# Substitutions in an antibody Fv against bacterial methionine–tRNA ligase

Target, methionine–tRNA ligase: MEPLKPEISYEDFEKVDLRAARILAAEPVPKSSKLVKLRIDIGEERTIVAGIAKDYKPEDLVGKSIVIVANLKPTKLMGVESRGMLLATDAVEGLTLIGFDKPPKTGAKVR

Starting Fv, numbered sequentially along each chain: VH: QVQLQQSGADLVRPGASVKLSCTASGFTSKNYLLHWVKQRPEQGLEWIGRIFPTDGETKYAPKFQDKATLTADTSSNTAYLQLSSLTSEDTAVYYCGRLLHRSSWGQGTTLTVSS VL: DIVMTQSQKLMSTSVGDRVSITCKASQIVSEYVAWYQQKPGQSPKPLIYLADDRATGVPDRFTGSGSGTDFTLTINNVQSDDLADYFCLQTFSLPYTFGAGTKLELK

All structures and binding effects described here are computed predictions, not measurements.

## Trial 1: heavy-chain L33→R + F52→L

Would you expect this pair to help the binder engage the target?

Result: No, it should greatly hinder engagement. Heavy-chain L33 and F52 both rest on target L24, with F52 also touching target R22 and G63. The variant has no reliable pose, perhaps because a new charge and a lost ring disrupt this nonpolar cluster.

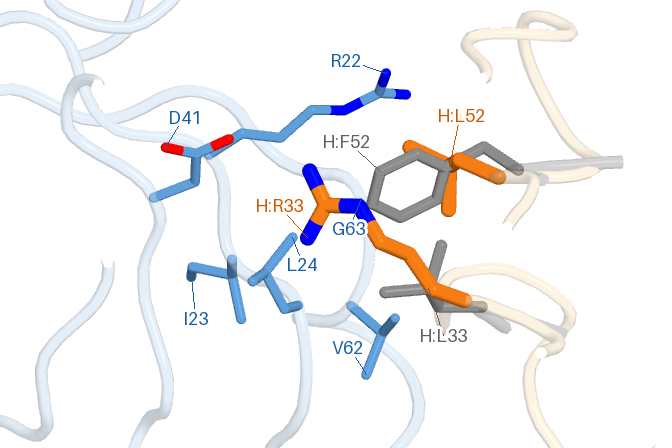
Heavy-chain L33→R + F52→L on the earlier pose near target R22, L24 and G63, with old side chains gray, new ones orange and target residues blue. Here and below, any dashes link polar atoms that lie close in one sampled model; some don't hold up in repeat predictions, and the text doesn't count them.

## Trial 2: heavy-chain L100→F + light-chain T91→E

Is this pair tolerated without loss of predicted affinity?

Result: Yes, predicted affinity is about unchanged, and the starting design stays. Phenylalanine covers target L24, A25 and R39 as leucine does. Light-chain E91 loses threonine's side-chain hydrogen bond to target R39 but keeps the backbone one.

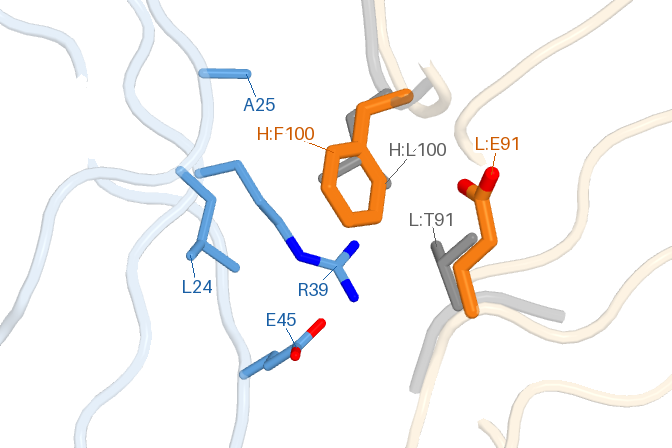
Heavy-chain L100→F + light-chain T91→E near target L24, A25, R39 and E45.

## Trial 3: light-chain S30→T

Does binding survive this substitution intact?

Result: Yes, and predicted binding improves, so it is carried forward. Serine only grazes target R83 and threonine makes no lasting contact, leaving the gain unexplained.

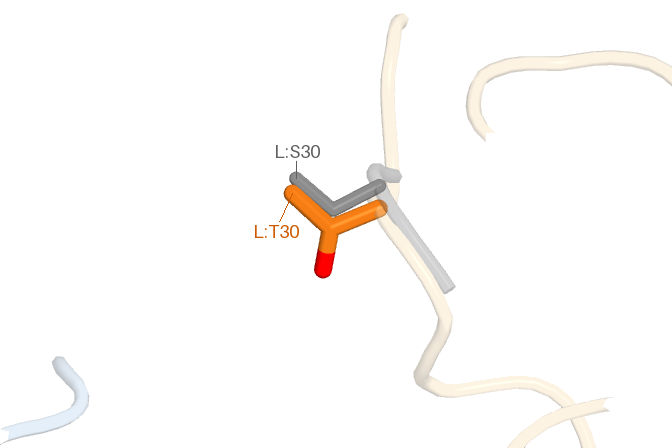
Light-chain S30→T, with the old binder overlaid on the new pose.

## Trial 4: light-chain E31→D + Y96→K

Would you expect these substitutions to help engagement?

Result: No, predicted binding is far weaker, with no dependable pose. Beforehand, light-chain E31 pairs with target K37, while light-chain Y96 lies against target E45 and hydrogen-bonds to it. Lysine's complementary charge may not replace that ring, though neither substitution is isolated.

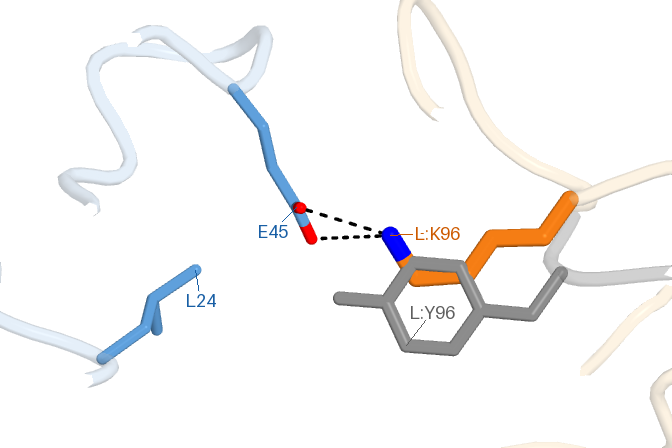
Light-chain Y96→K near target L24 and E45.

## Trial 5: heavy-chain F52→W + light-chain Y32→E

Are these substitutions tolerated without loss of modelled affinity?

Result: Yes, modelled affinity even improves, and both are kept. The larger tryptophan retains target R22, L24 and G63 and adds V62. Light-chain E32 trades tyrosine's hydrogen bond to target T47 for salt bridges with target K37 and R39.

Elsewhere, heavy-chain E57 and K59 gain hydrogen bonds to the target backbone at T106 and G43, while heavy-chain L33 leaves target L24. Broader packing, better charge matching or both could explain the gain.

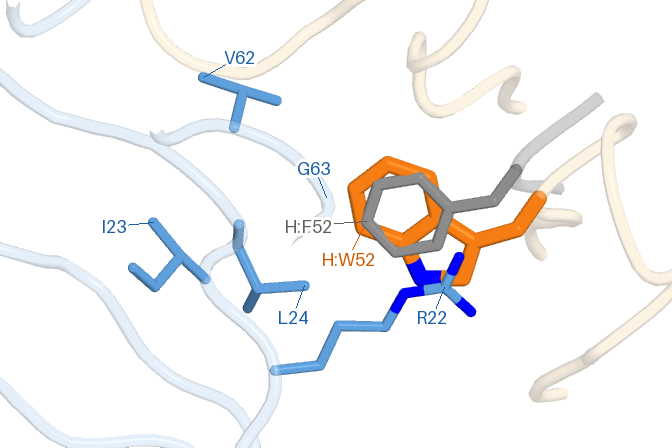
Heavy-chain F52→W near target R22, L24, V62 and G63.

## Trial 6: heavy-chain N31→G + T54→N

Does binding survive this pair intact?

Result: No, predicted binding weakens sharply, and the variant cannot be placed reliably. Beforehand, heavy-chain N31 rests on target G63 and heavy-chain T54 brushes target R22. Glycine may loosen its loop, but either substitution could be responsible.

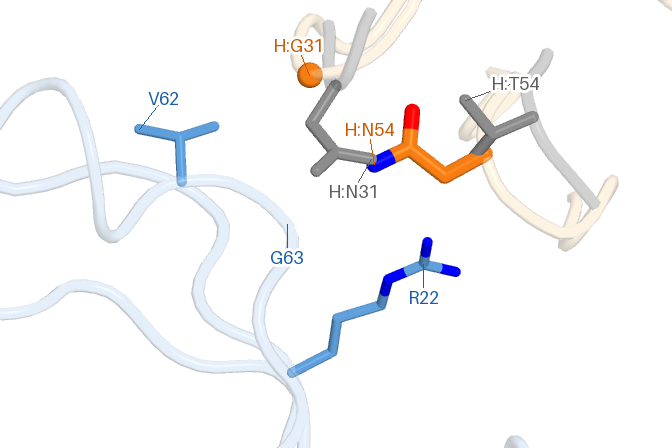
Heavy-chain N31→G + T54→N on the earlier pose near target R22, V62 and G63.

## Trial 7: heavy-chain W52→F + light-chain E31→D

Would you expect this combination to help the binder engage?

Result: No, it should hinder engagement. The smaller ring loses target V62, the shorter acid loses target K37, and the hydrogen bonds to the target backbone at T106 and G43 disappear. This suggests, without proving, that tryptophan helps seat its loop.

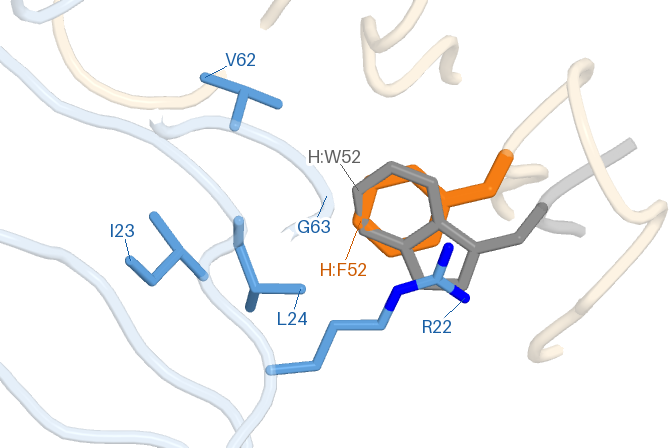
Heavy-chain W52→F near target R22, L24, V62 and G63.

## Trial 8: heavy-chain R102→T + light-chain L50→T

Is this combination tolerated without loss of computed affinity?

Result: No, computed affinity falls. Target E27 loses its salt bridge with the arginine and most of its packing against the leucine, and now lies near the like-charged light-chain D53. Short, neutral threonines seem to leave this acid poorly partnered. Light-chain E31 also loses its bridge to target K37.

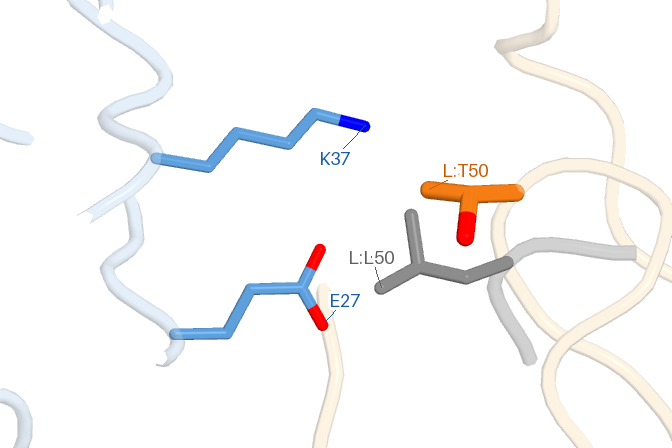
Light-chain L50→T near target E27 and K37.

## Trial 9: heavy-chain W52→Y + E57→G

Does binding survive these substitutions intact?

Result: No, modelled binding is far weaker, and no trustworthy pose emerges. Glycine removes the carboxylate that pairs with target R22 and hydrogen-bonds to target T106, while tyrosine offers less ring surface than tryptophan. Both losses may contribute.

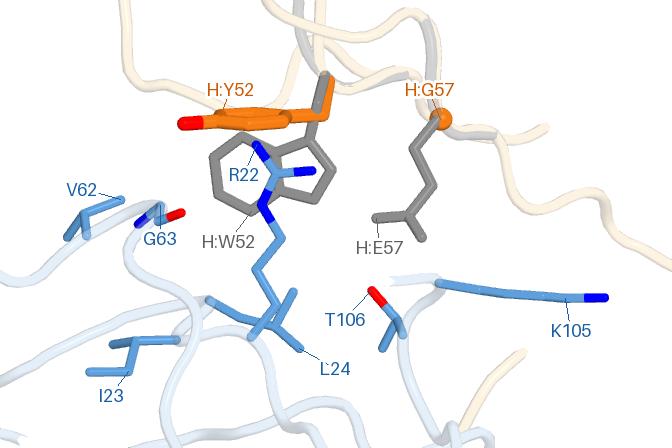
Heavy-chain W52→Y + E57→G on the earlier pose near target R22, L24, V62 and T106.

## Trial 10: heavy-chain L100→G

Would you expect this substitution to help engagement?

Result: No, it is predicted to hinder engagement severely. Leucine sits against target L24, whereas glycine makes no stable contact. Since phenylalanine is tolerated in trial 2, this position appears to need hydrophobic bulk.

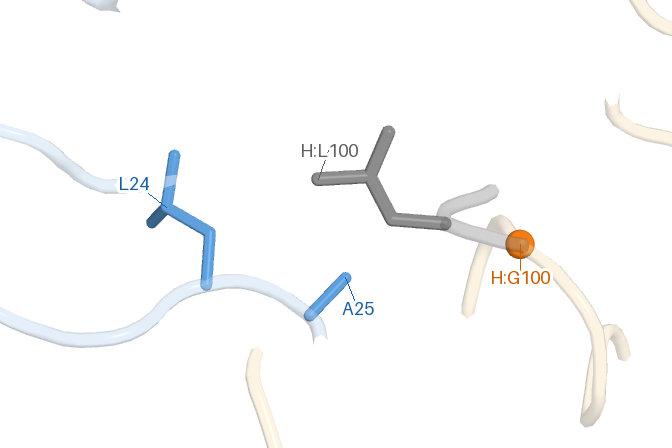
Heavy-chain L100→G near target L24 and A25.

## Trial 11: light-chain E31→D + L94→P

Is this pair tolerated without loss of expected affinity?

Result: Yes, expected affinity even improves, making this the best design so far. Aspartate keeps the salt bridge to target K37, and proline touches target E45 as leucine does, so contacts do not explain the gain. Proline may stiffen its loop. The same aspartate appears in the losses of trials 4 and 7, suggesting that its partner substitution matters.

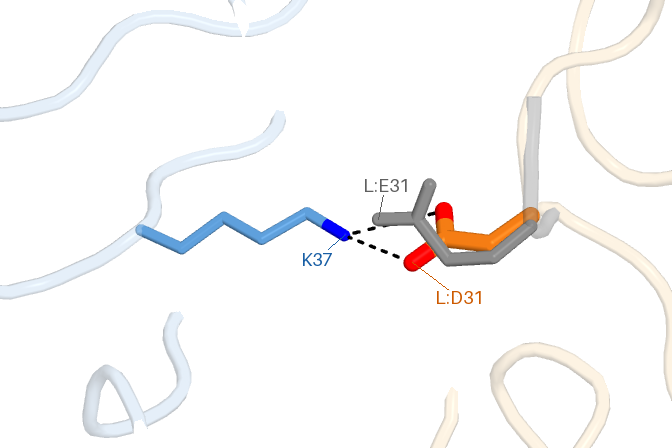
Light-chain E31→D near target K37.

## Trial 12: heavy-chain H101→R + light-chain D53→K

Does binding survive this combination intact?

Result: Yes, and predicted binding improves, so both are carried forward. Arginine preserves histidine's packing against target A25 and E27 and replaces its hydrogen bond to E27 with a salt bridge, while heavy-chain R102 gives up its own. Light-chain position 53 has no persistent contact before or after, though lysine may suit the nearby acid.

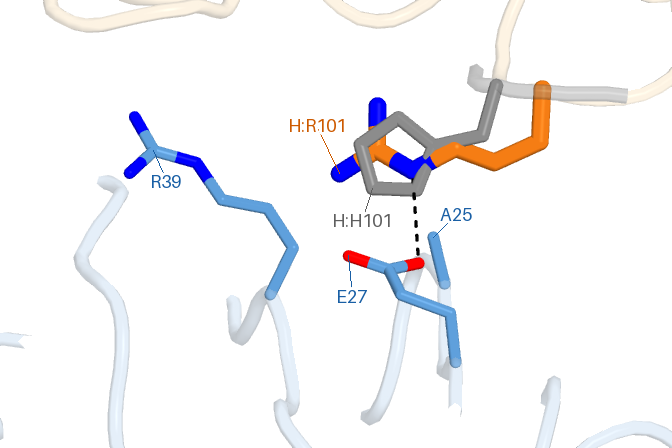
Heavy-chain H101→R near target A25, E27 and R39.

## Trial 13: heavy-chain N31→M

Would you expect methionine here to help engagement?

Result: No, predicted engagement seems unaffected, and asparagine stays. Methionine loses the contact with target G63, while heavy-chain Y32 picks up target V62, possibly compensating.

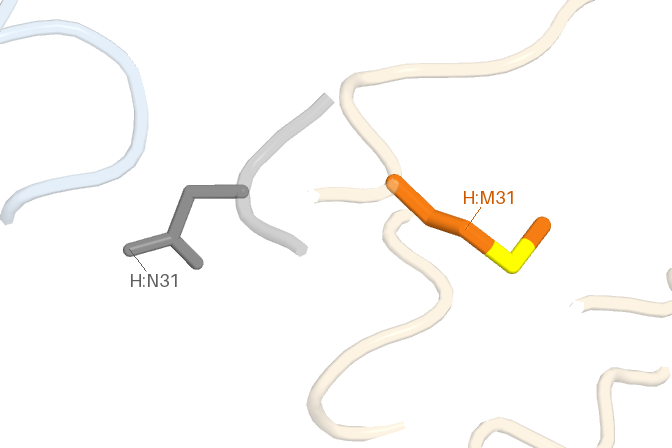
Heavy-chain N31→M, with the old binder overlaid on the new pose.

## Trial 14: heavy-chain T54→D + light-chain F92→Y

Are these substitutions tolerated without loss of predicted affinity?

Result: No, predicted affinity drops. Aspartate gains a salt bridge to target R22 and tyrosine keeps the backbone hydrogen bond to target R39, so contacts do not explain the loss. Crowding another acid beside heavy-chain D55 and E57 may be costly, as may the added hydroxyl.

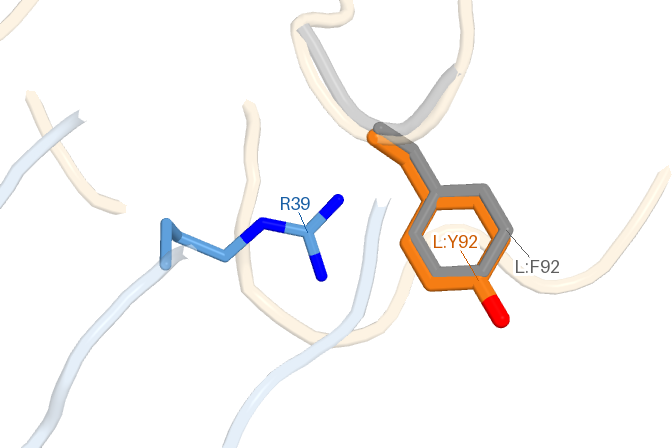
Light-chain F92→Y near target R39.

## Trial 15: light-chain V33→L

Does binding survive leucine here intact?

Result: Yes, modelled binding is about the same, and valine stays. Neither side chain steadily touches the target, which fits a neutral outcome.

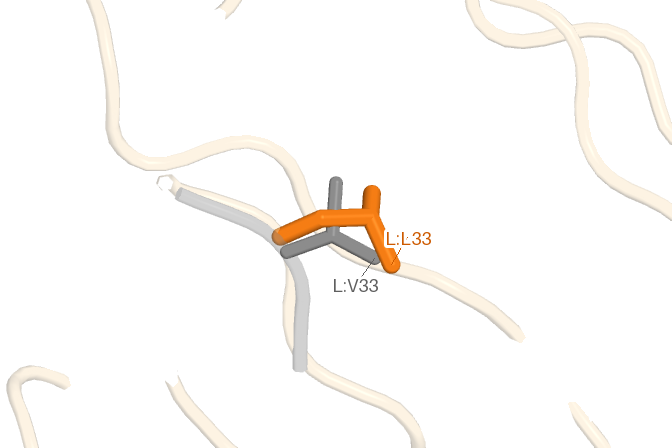
Close-up of light-chain V33→L.

## Trial 16: heavy-chain N31→M + P53→I

Would you expect this pair to help engagement?

Result: No, computed engagement seems unaffected, and neither is kept. Methionine again loses target G63, suggesting that contact is dispensable, and heavy-chain position 53 makes no lasting contact with either side chain.

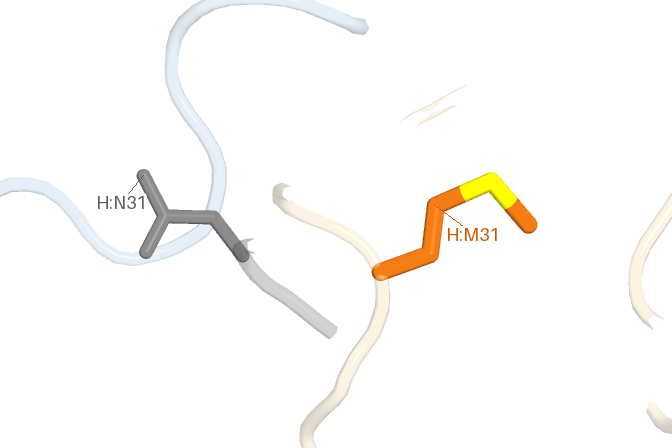
Heavy-chain N31→M, with the old binder superimposed on the new pose.

## The overall best design

The best design combines heavy-chain F52→W + H101→R with light-chain S30→T + E31→D + Y32→E + D53→K + L94→P. It is predicted to bind far better than the start, with a confidently modelled interface.

Final sequence: VH: QVQLQQSGADLVRPGASVKLSCTASGFTSKNYLLHWVKQRPEQGLEWIGRIWPTDGETKYAPKFQDKATLTADTSSNTAYLQLSSLTSEDTAVYYCGRLLRRSSWGQGTTLTVSS VL: DIVMTQSQKLMSTSVGDRVSITCKASQIVTDEVAWYQQKPGQSPKPLIYLADKRATGVPDRFTGSGSGTDFTLTINNVQSDDLADYFCLQTFSPPYTFGAGTKLELK

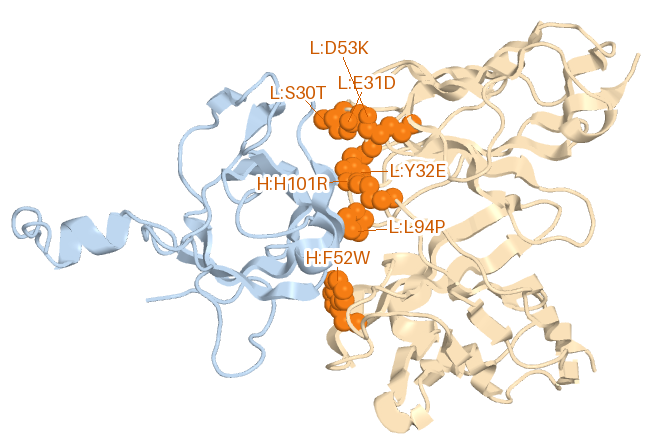
The final complex, with the target pale blue, the binder pale orange and substituted side chains as orange spheres.

## What this target wants

The predictions favor hydrophobic cover over target L24, from tryptophan at heavy-chain 52 and a bulky nonpolar residue at heavy-chain 100.

Around that patch they favor complementary charges. Heavy-chain D55 and E57 meet target R22, and light-chain D31 and E32 meet target K37 and R39. Heavy-chain R50 and K59 face the target's D41 and E45 patch, with light-chain Y96 and P94 also against target E45. Heavy-chain R101 pairs with target E27, flanked by light-chain L50.

They disfavor glycine at heavy-chain 100. Less certainly, because the substitutions come in pairs, they disfavor shrinking heavy-chain 52, putting glycine at heavy-chain 31 or 57, placing a positive charge at heavy-chain 33 or light-chain 96, and stripping target E27 of its partners. An extra salt bridge to the already paired target R22 is no guarantee of better predicted binding.